Target, the FKBP-type PPIase domain of Alcanivorax borkumensis trigger factor: GDRVNIDFKGLKDGEAFEGGTAEGQNLELGSGQMIPGFEDGIVGMKAGEEKDIDVTFPEDYQSEDLKGQAVVFHIKVNKVEGKALP

Starting antibody Fv: VH: QVQLPESGPRLVKPSETLSLTCSVSGESKNSKDYALTWIRQHPGKGLEWIGNIKYSGSTNYSPSLKTRLTISIDTSKNQFYLRLNSATAADTAVYYCARGMPISKVFLDQGKGIAVWGQGTTVTVSS VL: DIVMTQSPLSLPVTPGEPASISCRSSQSLVHSKGSNYLDWYLQKPGQSPQLLIYLASFRLSGVPDRFSGSGSGTYFTLKISRVEAEDVGVYYCMQNLQAPYTFGQGTKVEIK

In silico complex, binder last:
């Protein structure tokens, strides 16, 4: 369970989608509260790193436009917080 | 930016129907995920949830108002409506239309936060 | 109906000092998925309410980090680490676990 502060931008078919972009978002890795694949894609990233990750929204996700859809998130880790790892 | 101007008569006579329209504009994309919500605030008082409607037409109403209340939507005009029959002085309030939006899609649970609010419109029920 | 009870109802503050508002619910606000369906809103004088915190502890984008929410089940707290003059207004907790969604009575925060 590290905590991270990240910027992210989600793209569906190359277009940003509502709710898919944030700056300075604090997240707790390992919580199980995020969509599948998102936490896994961030594991091991260090402050200052950027990465594109492919994520598919669950078929039962509450958003009609996103359920079952594959998207790409561009992630930037701003810092790694907490005491779990340096 | 999403905007939610409320419109309708500012003065309603007792026993008549209070009718308001909320026009949704500035939306980058229509989405059937969002509930459109009416909330009111009586003079000098707190907030009271009235009810909501999804673009599917599915509604939830406050039980205290349910027998007099109709919330509806016209998806072609991107407008939704509040009708409250048999108005009384107790219905005098500021009426807000508001919209829940996905706060962040990276979470499995989006919650039901009401992230976008109209400016509010004052309705007075008086003879 | 789930009854939401806020304390205190009036909170005079000095700028620069911390502030804390509590909210109790008559029933647990934990959804079967584990999240707490409790929001915090601020209504500044003459303005519409604005969402600050959702799901008990998640700060809406653009909300200053001096605001934090915590709690679970039936007891929740909103904290302001260092109050600023712009933080005055009425704060409301709201449950949206089950309809009818209900607000607390409000806590009026004002400068001493």

Heavy- and light-chain residues carry H: and L:, target residues have no prefix, and numbering is sequential along each chain. The site has a hydrophobic core (F8, M34, I35, F38, F73), a neighbouring patch (F17, F57, Y61, L66) and polar loop residues such as E18, Q33, D60 and D65. The starting design, the first reference, binds in the model mainly through CDR-H3, where H:K105 to H:L108 form backbone hydrogen bonds to G19, I35, Y61 and Q33. All structures and effects come from comparing computed predictions, not from measurement.

Trial 1. The H:N30L/H:F107S variant is predicted to bind more weakly than the reference. H:F107 rests against L27, Q33 and M34, while H:N30 only grazes D65. Lost aromatic packing could matter, but the variant cannot be placed reliably, and neither mutation is isolated.

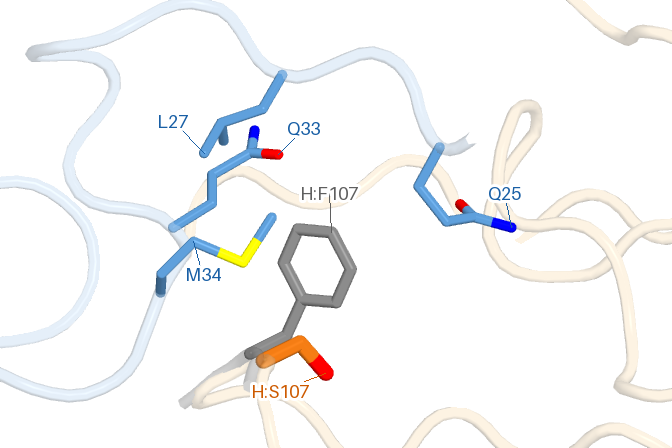
H:F107S beside Q25, L27, Q33 and M34, with the old side chain gray, the new one orange and target residues blue. Each close-up shows one of several predicted models, with close polar atoms joined by dashes; only those that persist from model to model count as bonds in the text.

Trial 2. With H:Y34M/H:R99G/H:F107S/H:L108R, predicted affinity holds. H:S107 and H:R108 lose their predecessors' packing but keep the backbone bonds to Y61 and Q33; the other two positions contribute little contact. H:V106 gains M34 and H:Q110 gains S63, perhaps compensating. In this combination, the ring at H:107 is dispensable.

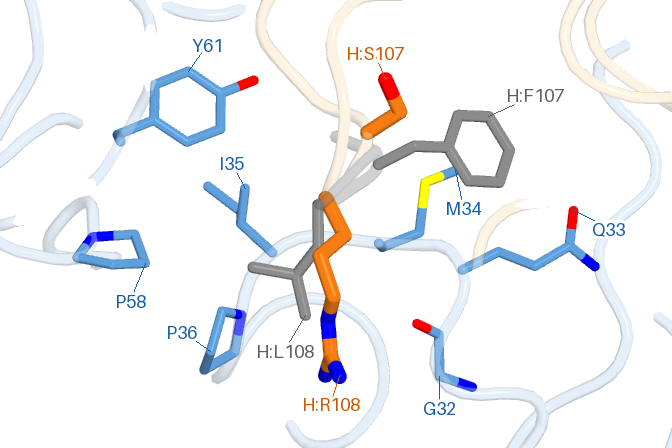
H:L108R and H:F107S near Q33, M34, I35 and Y61.

Trial 3. Compared with the reference, the binder carrying H:K29R/H:P102F shows essentially no change in modelled affinity. Neither residue at H:29 engages the target, and the new H:F102 ring merely brushes G19 and S63, apparently too lightly to matter.

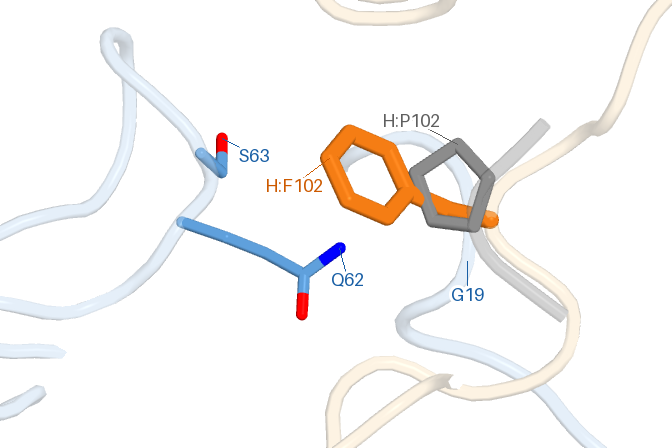
H:P102F with G19, Q62 and S63.

Trial 4. For H:L108I/L:R59L, computed binding is steady. H:I108 packs against Q33 instead of I35 and preserves the backbone bond to Q33, while L:59 makes no lasting contact either way. The starting design remains the reference.

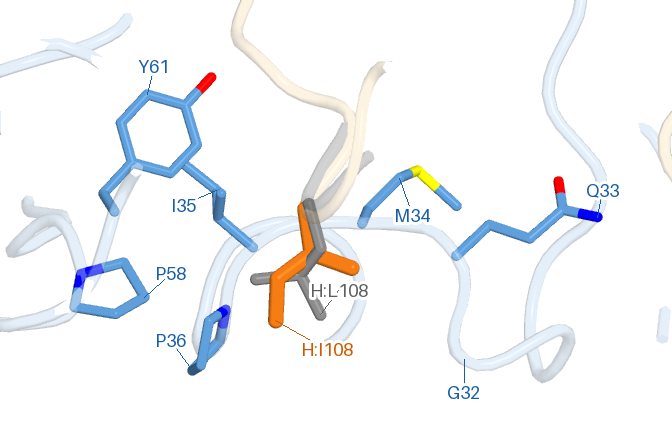
H:L108I among Q33, M34, I35 and P36.

Trial 5. H:I103M/H:K105M is a predicted improvement on the reference. H:M105 keeps the lysine's backbone bonds and its packing against F17, G19, F57, Y61 and L66; H:M103 just reaches G19. A flexible, uncharged chain plausibly suits this greasy patch better than a charged one, though the mutations are not separated. Both carry forward.

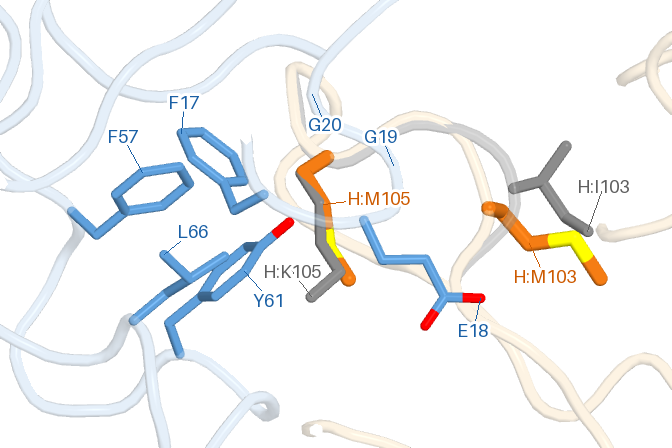
H:K105M and H:I103M with F17, G19, F57, Y61 and L66.

Trial 6. Following H:S28G/H:N30S/H:S104F/H:L108G, the target is expected to be bound less well than by the reference. H:G28 loses the serine's hydrogen bond to E18. H:G108 keeps its backbone bond but has no side chain to lay against Q33, M34 and I35. New bonds, including one from the H:F104 backbone to G19, apparently do not make up the difference.

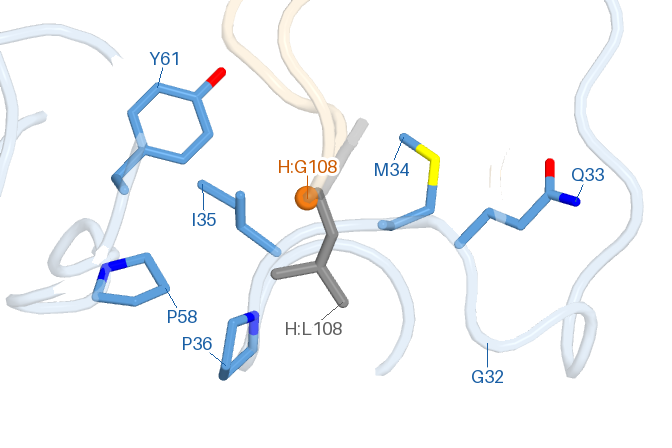
H:L108G beside Q33, M34, I35 and P36.

Trial 7. The H:V106F/H:F107V/H:L108R/H:Q110P variant is predicted to bind more strongly than the reference. H:F106 retains the valine's contacts with F8, F38 and F73 and adds Q25, L27 and M34. H:V107 and H:R108 give up packing but hold their backbone bonds, and H:P110 stays against Q62 without the glutamine's hydrogen bonds. Fuller occupation of the aromatic core is a likely explanation, although no mutation is isolated. All four enter the reference.

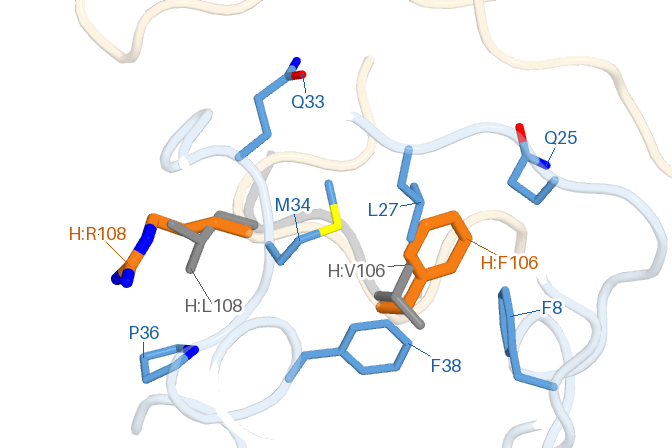
H:V106F and H:L108R with F8, Q25, L27, Q33, M34 and F38.

Trial 8. As a result of H:M105Q/H:F106V, predicted affinity decreases sharply. The pose shifts, and both residues only skim the target, losing their packing and their backbone bonds to G19 and I35. Since valine sits in the core in earlier designs, polar H:Q105 or the changed neighbouring residues probably contribute.

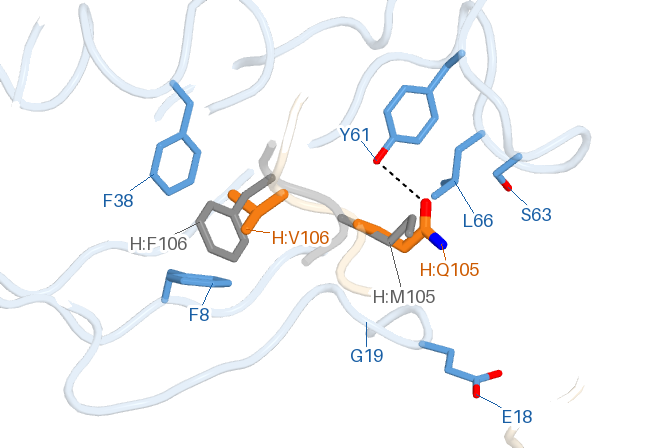
H:F106V and H:M105Q with F8, G19, F38, Y61 and L66.

Trial 9. Compared with the reference, the binder carrying H:D109H shows a gain in modelled affinity. The aspartate grazes Q33 and the histidine has no stable contact, so direct contacts do not explain the gain. Removing a negative charge near an acidic site may help. This variant becomes the reference.

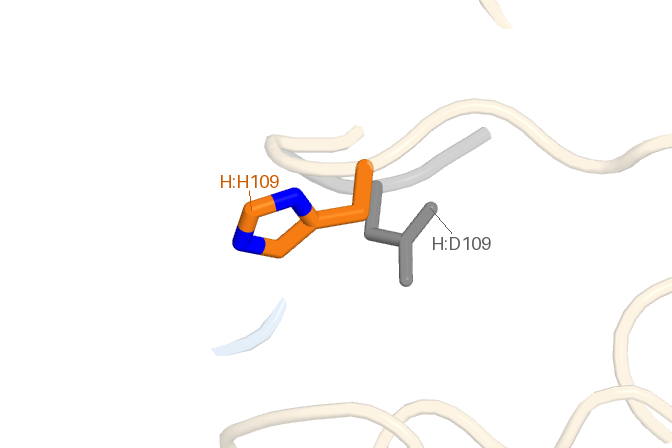
H:D109H, with no target residue close enough to draw.

Trial 10. For H:S104D/H:M105W/L:K33Y/L:S35K, computed binding is much lower. No dependable pose emerges. Of the replaced residues, only H:M105 is well packed, against F17, G19, Y61 and L66. Tryptophan may be too bulky there, and H:D104 adds negative charge near E18, but neither cause is established.

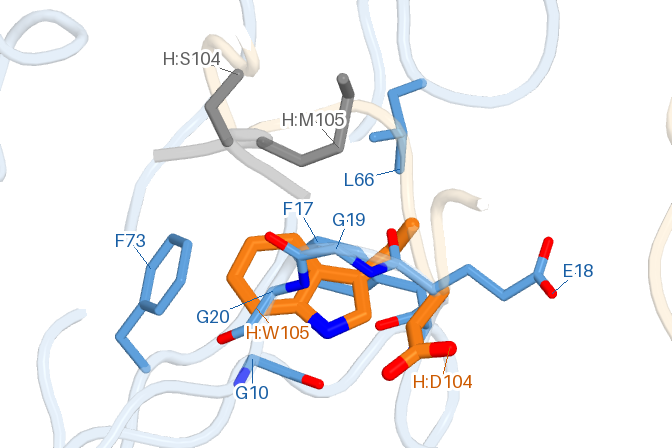
H:M105W and H:S104D laid onto the reference pose, near F17, E18, G19 and L66.

Trial 11. H:Y34H/H:M101S is a large predicted regression from the reference. Neither original residue holds the target, and H:S101 scarcely reaches E18. Elsewhere, the reference's hydrogen bond from H:N30 to E18 and salt bridge from H:R108 to D60 disappear. The effect may be indirect, through loop support.

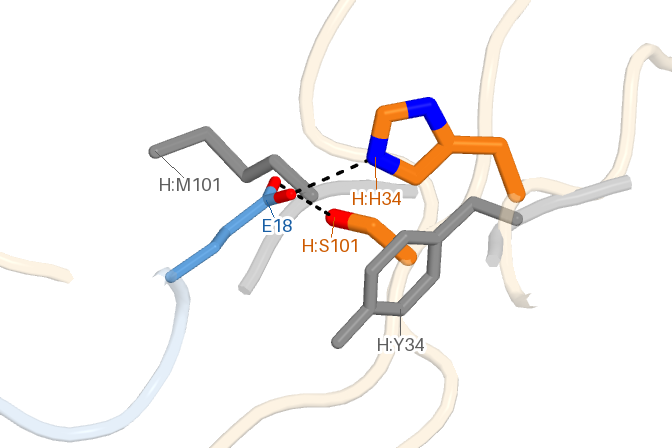
H:Y34H and H:M101S near E18, with the old binder laid onto the new pose.

Trial 12. Following H:Y34H/L:G34D, the target is expected to be bound far worse than by the reference. H:H34 brushes E18 and L:D34 settles against Q33. However, H:N30 loses its bond to E18, and L:R59 loses its bonds to G24 and Q25. New bonds from H:D33 to S63 and E64 seem insufficient to compensate.

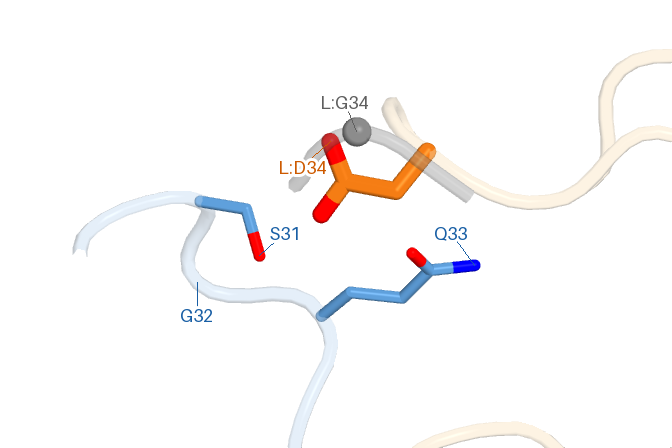
L:G34D beside S31, G32 and Q33.

Trial 13. The H:K29I/L:G34D variant is predicted to bind much more weakly than the reference. H:I29 drops a faint contact with D65. L:D34 adds packing and a backbone hydrogen bond to Q33, yet H:S28 and H:N30 both release E18. This trial and the previous one share L:G34D, which casts suspicion on an acid replacing this glycine without isolating it.

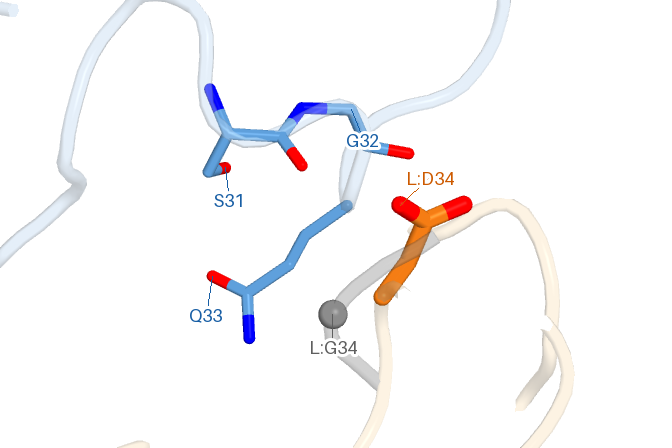
L:G34D with S31, G32 and Q33.

Trial 14. As a result of H:F106L/H:P110W, predicted affinity falls steeply. In the reference, H:F106 meets F8, M34 and F73, and H:P110 lies against Y61 and Q62. The variant's placement is uncertain. Leucine may underfill the core, or tryptophan may disturb a loop that proline restrains.

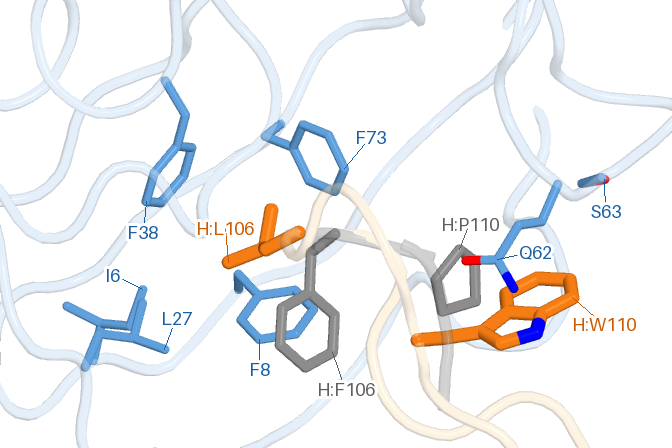
H:F106L and H:P110W with F8, F38, Q62, S63 and F73.

Trial 15. Compared with the reference, the binder carrying H:R108I/L:G34N/L:S35L/L:F58T shows a large loss of modelled affinity. The mutations remove the arginine that pairs with D60 and the light-chain ring resting on Q33, and no trustworthy pose remains. Isoleucine at H:108 is tolerated in trial 4, so the surrounding sequence or the light-chain mutations probably matter.

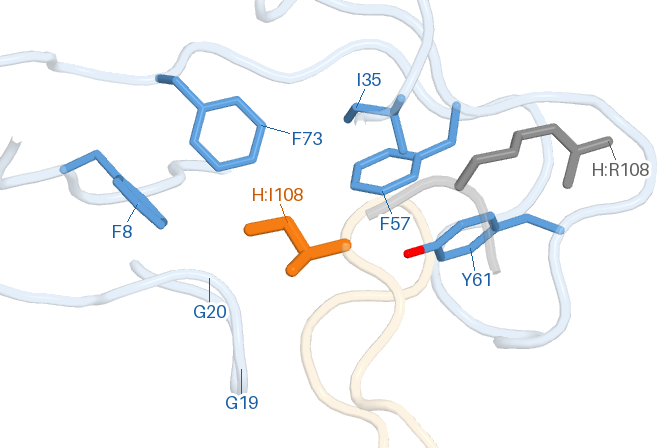
H:R108I laid onto the reference pose, with I35, F57 and Y61.

Trial 16. For H:F106M/L:F58W, computed binding is far lower. H:M106 keeps the core contacts and the I35 backbone bond, and also reaches F38. The ring at L:58 moves from Q33 to Q25, while H:S28, H:N30 and H:P102 all lose E18. Touching the same core residues thus appears insufficient, though either mutation could be responsible.

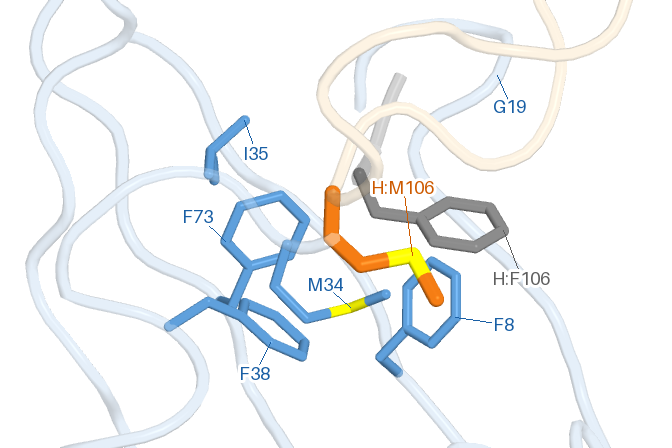
H:F106M among F8, M34, I35, F38 and F73.

The best design comes from trial 9 and is predicted to bind far better than the start. It carries H:I103M/H:K105M/H:V106F/H:F107V/H:L108R/H:D109H/H:Q110P, and its interface is modelled with confidence.

Final sequence: VH: QVQLPESGPRLVKPSETLSLTCSVSGESKNSKDYALTWIRQHPGKGLEWIGNIKYSGSTNYSPSLKTRLTISIDTSKNQFYLRLNSATAADTAVYYCARGMPMSMFVRHPGKGIAVWGQGTTVTVSS VL: DIVMTQSPLSLPVTPGEPASISCRSSQSLVHSKGSNYLDWYLQKPGQSPQLLIYLASFRLSGVPDRFSGSGSGTYFTLKISRVEAEDVGVYYCMQNLQAPYTFGQGTKVEIK

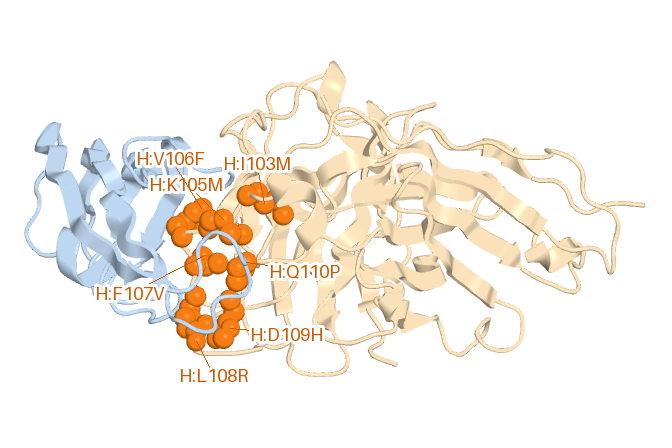
The final complex, with the target pale blue, the binder pale orange and side chains that differ from the start as orange spheres.

The predictions favor a CDR-H3 whose backbone at H:105 to H:108 bonds to G19, I35, Y61 and Q33. The preferred combination places a flexible hydrophobe, methionine, at H:105 against F17, Y61 and L66, and phenylalanine at H:106 against F8, M34 and F73. H:107 can then be small. H:108 accepts several side chains, with arginine able to reach D60, and proline fits at H:110 against Y61 and Q62. Histidine over aspartate at H:109 is the only preference tested alone. Around this loop, the favored design keeps H:S28 and H:N30 bonded to E18, L:F58 against Q33, and L:R59 bonded to G24 and Q25.

The predictions disfavor combinations that put glutamine or tryptophan at H:105, replace H:F106, reduce H:108 to glycine, or include H:Y34H or L:G34D. They also argue against adding peripheral contacts at the expense of the existing hold on E18.